A histidine on a strand of the target, a LytTr DNA-binding domain-containing protein from Mucilaginibacter, sits among the polar side chains of the starting nanobody. All structures and outcomes here are computed predictions, with no assay behind them.

Target: MKQLLNFGTDFSLGAEPDNKKIRLVIYKKDLELVCRKTTLMEIKRFLDSTEEKLFKGRLQLLKDHDHILIKAKNEVAGITTRQALYNYLASVS

Starting nanobody: EVQLQASGGGLVQPGGSLRLSCAASGITVSDAVMSWYRQAPGKQREVVATIQPNGGTDYQDSVEGRFTISRDMAKNTVYLQMNSLKPEDTAVYFCNAIRVRGGYRRYWGQGTQVTVSS

Numbering is sequential along each chain, not by an antibody scheme. That histidine is target His67, hydrogen-bonded by binder Ser35, Tyr37, Thr50 and Arg106. Every mutation is in the binder, and each variant is compared with the template, the best design so far.

## Positions 54 and 106

Asn54 in CDR2 lies against target Gly8. Arg106 in CDR3 forms a salt bridge with target Asp64, hydrogen-bonds to its backbone and to His67, and rests on His65. What does N54L/R106N do?

Result: The pair is predicted to be tolerated, and the template stays. Leu54 still meets Gly8, while Asn106 keeps only a hydrogen bond to Asp64. The salt bridge seems dispensable, though the paired mutations could offset each other.

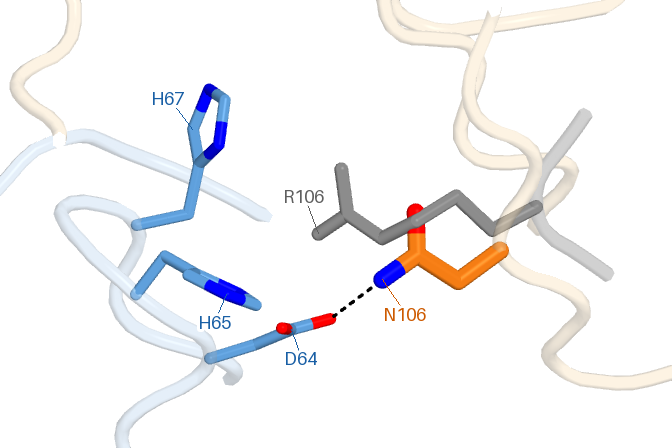
R106N near target Asp64, His65 and His67, with the old side chain gray, the new one orange and target residues blue. Throughout, dashed lines are the polar contacts of just the one model drawn; the text goes by what most predictions agree on, which may be fewer bonds.

## Position 31

Asp31 in CDR1 makes no lasting contact with the target. Does D31T matter?

Result: The variant ranks about level and is not kept. Thr31 is also out of contact, which probably explains the indifference.

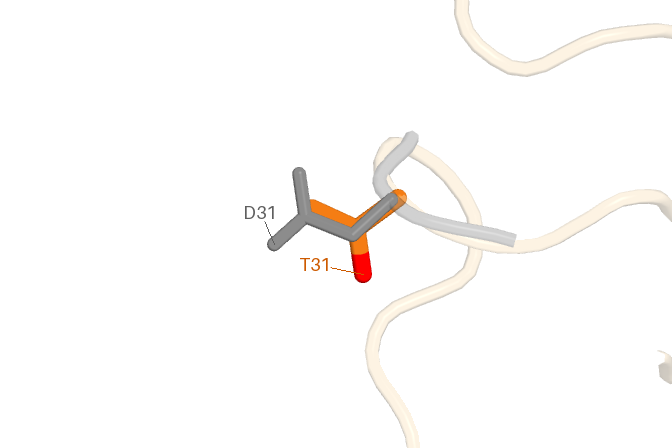
D31T, with no target residue near enough to draw.

## Position 104

Tyr104 in CDR3 hydrogen-bonds to target Asp64 and packs against Asp64, Leu69, Val76 and Ile79. How does Y104E fare?

Result: It is predicted to be severely damaging, and no reliable binding arrangement emerges. Glutamate would put a negative charge beside Asp64 and a hydrophobic patch, probably suiting neither.

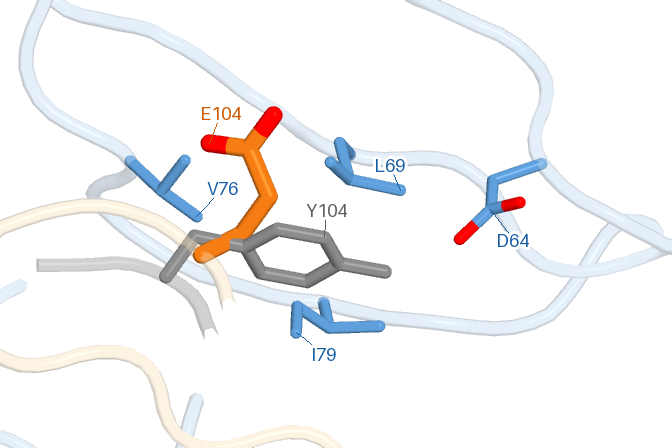
Y104E with target Asp64, Leu69, Val76 and Ile79.

## Positions 52 and 104

Gln52 in CDR2 hydrogen-bonds to the backbone of target Ile79, while Tyr104 covers Asp64 and the hydrophobic patch. What follows from Q52R/Y104M?

Result: The variant ranks worse and docks differently. Binder Arg52 forms a salt bridge with target Glu52, bonds to the Lys63 backbone and contacts Leu62, Asp64 and Leu69. Met104 lies against Phe7 and Ile79. These contacts apparently fail to replace the original fit, and either mutation could be responsible.

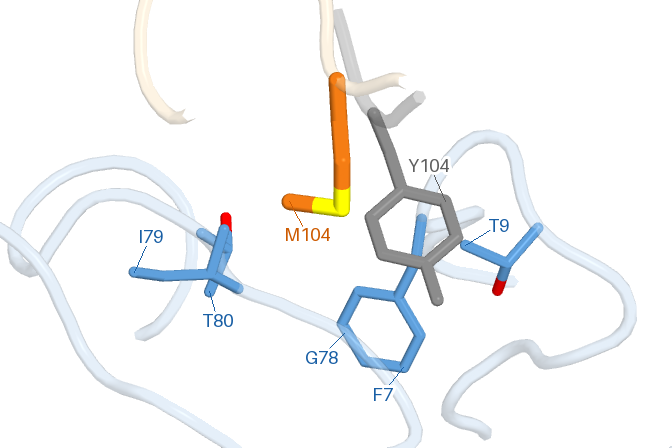
Y104M with target Phe7, Thr9, Gly78, Ile79 and Thr80, the old binder overlaid on the new pose.

## Positions 54 and 104

Asn54 meets target Gly8, and Tyr104 bonds to target Asp64 beside the hydrophobic patch. What about N54D/Y104R?

Result: This pair is far inferior by the score, with no dependable pose. Arginine could in principle pair with Asp64, but its charge may sit badly over Leu69, Val76 and Ile79. Asp54 may share the blame.

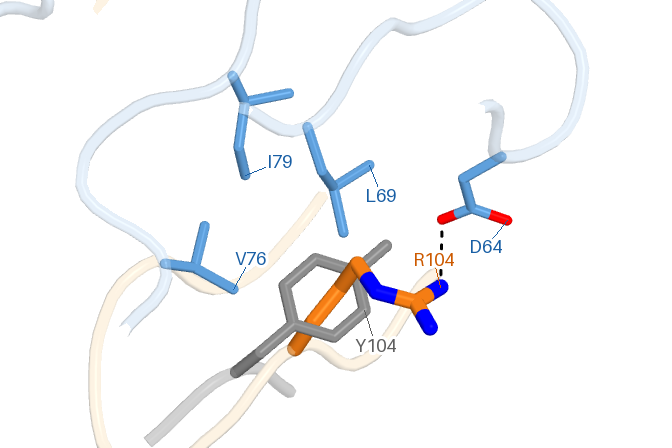
Y104R with target Asp64, Leu69, Val76 and Ile79.

## Positions 53 and 54

Pro53 and Asn54 in CDR2 both rest on target Gly8. How does P53Y/N54D compare?

Result: It ranks worse. Tyr53 reaches target Phe7 as well as Gly8, but Asp54 loses contact, and the backbone bonds from binder Tyr37 to His65 and binder Gln52 to Ile79 disappear. The new packing may come at the cost of the surrounding fit.

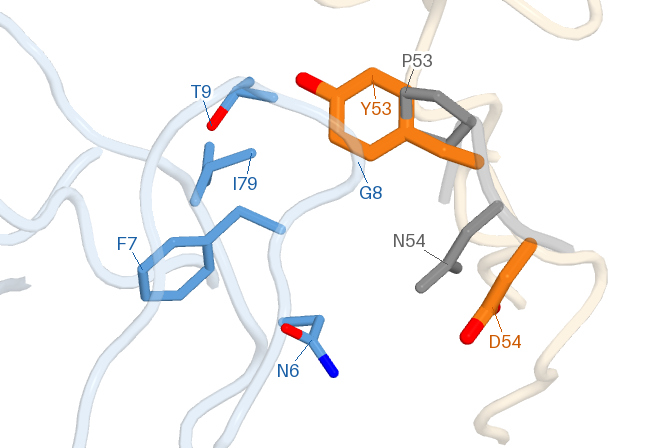
P53Y/N54D with target Asn6, Phe7, Gly8, Thr9 and Ile79.

## Position 32

Ala32 in CDR1 has no persistent target contact. What does A32V do?

Result: It is predicted to be advantageous and becomes the template. Val32 stays out of contact too, and binder Val100 loses its packing on target Ile79, so the contacts do not explain the gain. The larger side chain might steady the binder's own loops.

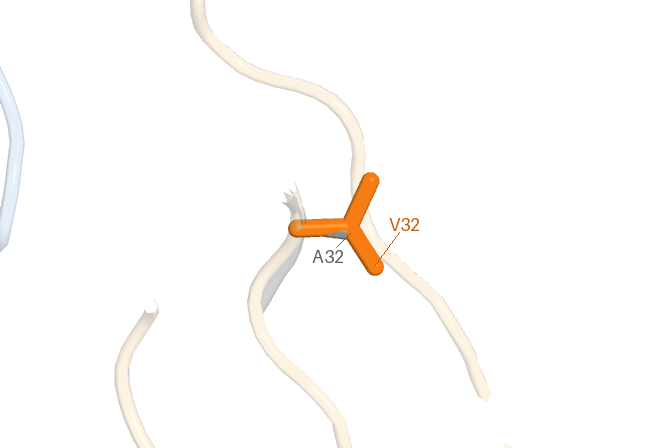
A32V, with no target residue within drawing range.

## Position 31 beside Val32

Asp31 still lies clear of the target. What does D31T do in this template?

Result: It again ranks about the same and is set aside. Thr31 finds no partner on the target.

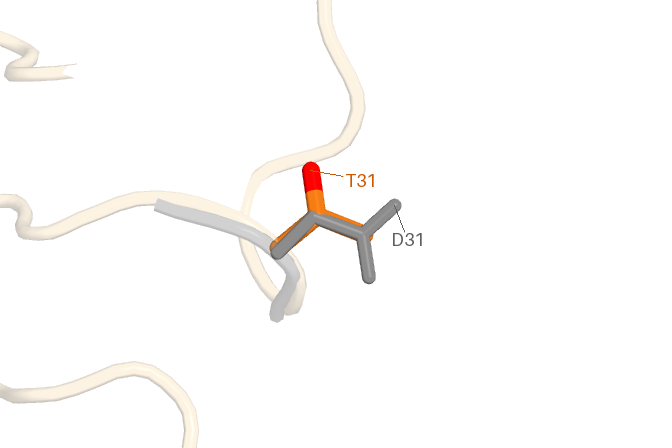
D31T, with no target residue close enough to show.

## Positions 50 and 104

Thr50 in CDR2 hydrogen-bonds to target His67. Tyr104 bonds to target Asp64 and packs on Leu69 and Val76. What comes of T50V/Y104F?

Result: The variant ranks far worse. Val50 only grazes His67 and Thr81, Phe104 retains just Leu69, and binder Tyr37 loses His65. Each mutation removes a hydroxyl while roughly preserving shape, so lost hydrogen bonds are a plausible cause, though their shares cannot be separated.

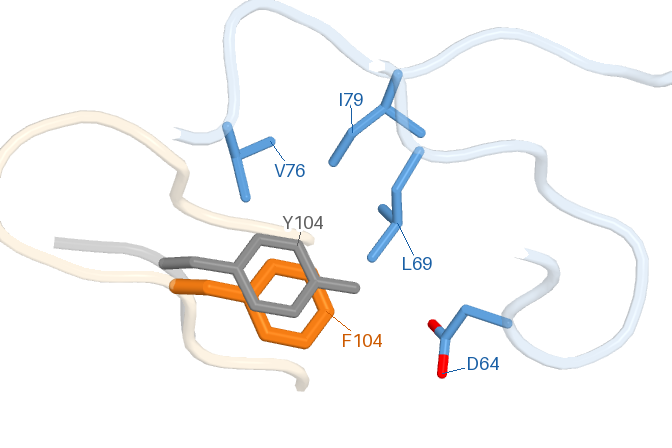
Y104F with target Asp64, Leu69, Val76 and Ile79.

## Position 100

Val100 in CDR3 contacts target Thr9 and Val76. Does V100L make a difference?

Result: It is predicted to be tolerated, leaving the template unchanged. Leu100 keeps Val76 and trades Thr9 for Gly78, apparently an even exchange.

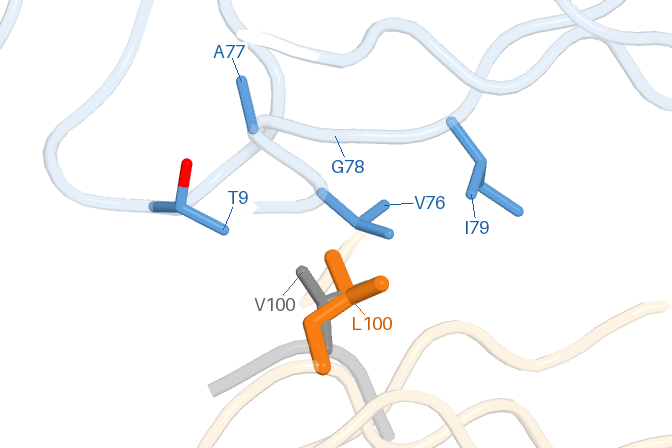
V100L with target Thr9, Val76, Ala77, Gly78 and Ile79.

## Positions 59 and 104

Tyr59 in CDR2 only brushes target Gln83, while Tyr104 engages target Asp64, Leu69 and Val76. Where does Y59V/Y104L land?

Result: It is about equal by the score and is not adopted. Val59 remains marginal, Leu104 skims Asp64, Leu69 and Ile79, and binder Val100 regains Ile79. The tyrosine's hydrogen bond thus seems replaceable in this pairing, perhaps because leucine suits the hydrophobic surroundings.

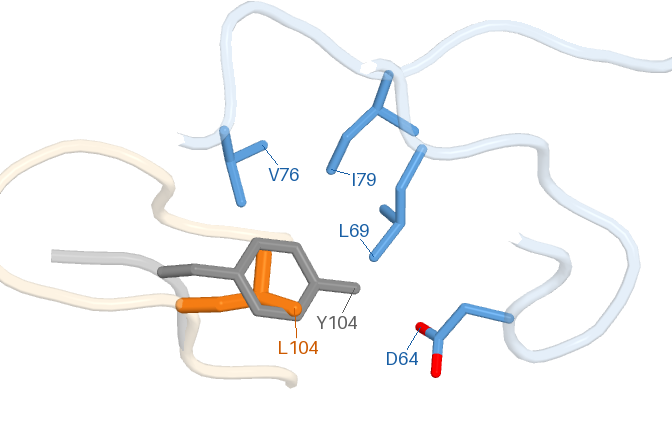
Y104L with target Asp64, Leu69, Val76 and Ile79.

## Position 106

Arg106 holds target Asp64 through a salt bridge and a backbone hydrogen bond, and leans on His65. What happens with R106F?

Result: The variant is superior by the score and becomes the template. Phe106 packs against Asp64, His65 and Ile79, while binder Val47 and Ile98 gain contact with His67. Broader packing probably outweighs the salt bridge, which already looked dispensable with asparagine here.

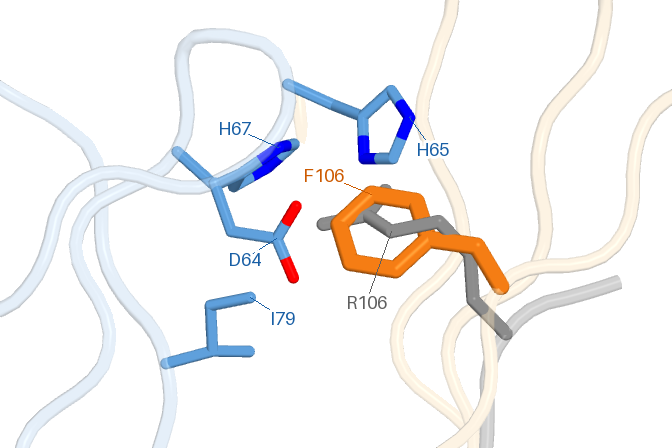
R106F with target Asp64, His65, His67 and Ile79.

## Positions 35 and 59

In this template, Ser35 in CDR1 makes only glancing contact with target His67, as Tyr59 does with target Gln83. What is the effect of S35Y/Y59F?

Result: The pair is predicted to be highly damaging, and no trustworthy pose is found. Position 59 accepted valine earlier, so suspicion falls on Tyr35 crowding His67, although this variant does not isolate it.

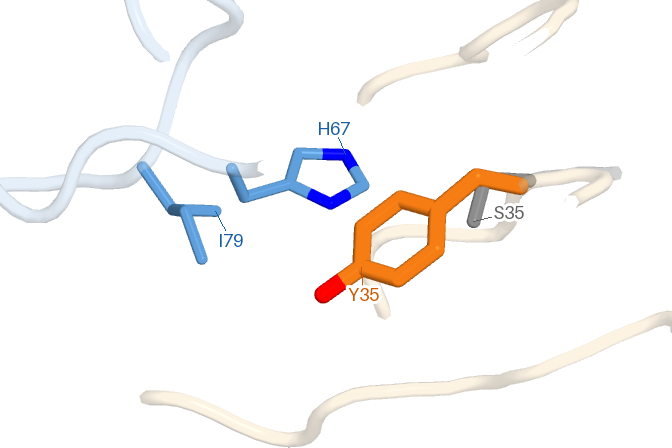
S35Y with target His67 and Ile79, the variant overlaid on the earlier design's pose.

## Position 58

Asp58 in CDR2 hydrogen-bonds to target Thr81 and the backbone of Ala84, and also packs on Ala84. How does D58S fare?

Result: It ranks far worse. Ser58 scarcely reaches either residue, and binder Phe106 loses target Ile79. A carboxylate suits the start of a helix, where backbone NH groups are exposed, and the shorter, neutral serine probably cannot fill that role.

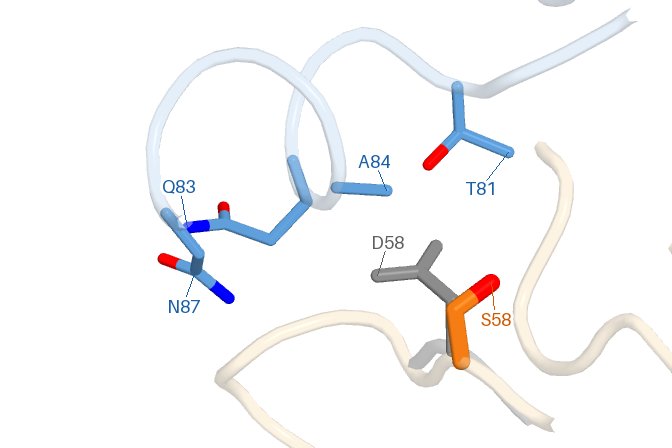
D58S with target Thr81, Gln83, Ala84 and Asn87.

## Positions 35 and 104

Ser35 lies at the edge of target His67. Tyr104 bonds to target Asp64 and covers Leu69, Val76 and Ile79. What does S35N/Y104I bring?

Result: The variant is much inferior by the score and cannot be placed with confidence. Asparagine may crowd His67, or isoleucine, branched close to its backbone, may fit where leucine did only with difficulty.

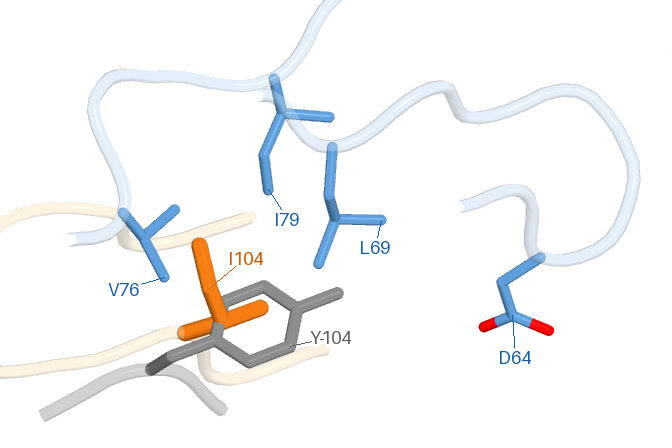
Y104I with target Asp64, Leu69, Val76 and Ile79.

## Position 104 alone

Tyr104 offers a hydroxyl to target Asp64 and a ring to Leu69, Val76 and Ile79. What does Y104S do?

Result: It is predicted to be severely damaging, leaving the pose uncertain. Serine has a hydroxyl, but is probably too short to reach Asp64 or cover the patch.

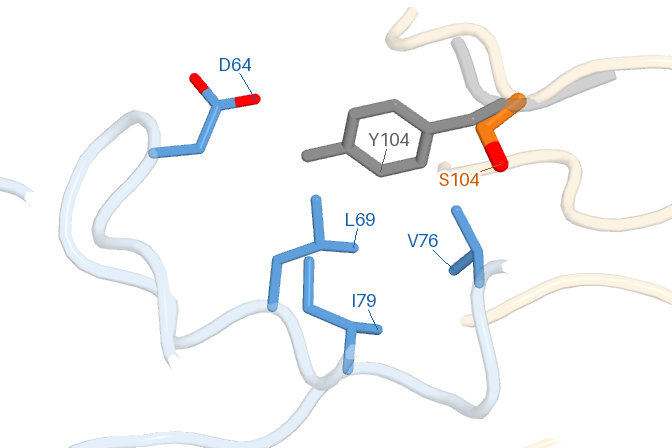
Y104S with target Asp64, Leu69, Val76 and Ile79, the variant overlaid on the earlier design's pose.

## Positions 100 and 103

Within CDR3, Val100 rests on target Val76, and Gly103 has no stable target contact. How does V100L/G103P compare?

Result: The pair ranks better and becomes the template. Leu100 spans Val76 and Ile79, while Pro103 stays off the target. Proline may stiffen the loop into a useful shape. V100L alone was neutral, but in an earlier template, so neither mutation can take sole credit.

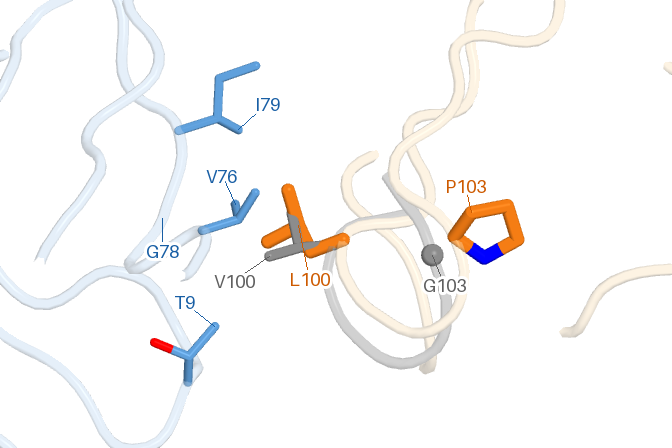
V100L/G103P with target Thr9, Val76, Gly78 and Ile79.

## Positions 58 and 104

Asp58 bonds to target Thr81 and packs on Thr81 and Ala84. Tyr104 engages target Asp64, Leu69 and Val76. What follows from D58T/Y104S?

Result: The variant ranks far worse, without a credible pose, and the template stays. Y104S was damaging alone and may suffice to explain this, so the effect of Thr58 remains unknown.

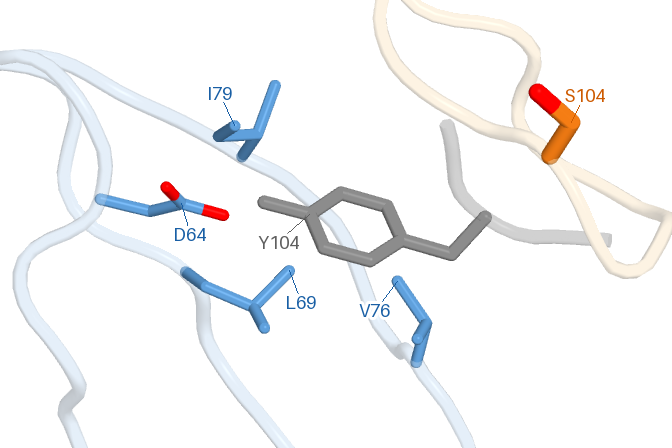
Y104S with target Asp64, Leu69, Val76 and Ile79, the variant superimposed on the earlier design's pose.

## What the target wants

The best design carries A32V/V100L/G103P/R106F. It ranks far better than the start, and its interface is predicted with confidence.

Final nanobody: EVQLQASGGGLVQPGGSLRLSCAASGITVSDVVMSWYRQAPGKQREVVATIQPNGGTDYQDSVEGRFTISRDMAKNTVYLQMNSLKPEDTAVYFCNAIRLRGPYRFYWGQGTQVTVSS

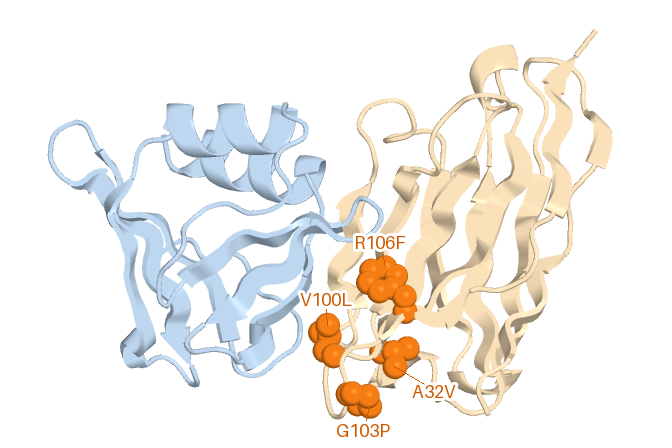
The final complex, with the target pale blue, the binder pale orange and side chains that differ from the start as orange spheres.

The predictions favor hydrophobic CDR3 side chains over target Leu69, Val76 and Ile79, supplied by binder Ile98, Leu100 and Tyr104. Position 104 appears to need bulk of a suitable shape: tyrosine also bonds to target Asp64, and leucine is tolerated in one pairing. At 106, phenylalanine packing is preferred to arginine's salt bridge. Away from the target, valine is favored at 32, and proline at 103 in combination with Leu100.

The favored designs also keep their polar contacts: binder Tyr37 and Thr50 bond to target His67, Asp58 to Thr81, the Val47 backbone to Asp66, and Gln52 to the Ile79 backbone. In the final model, binder Arg101 also pairs with target Asp10, a contact no variant tests.

The predictions argue against glutamate or serine at 104 and serine at 58. With less certainty, since these come only in pairs, they disfavor arginine at 104, larger residues at 35, aspartate at 54, and removing the hydroxyls of Thr50 and Tyr104 together.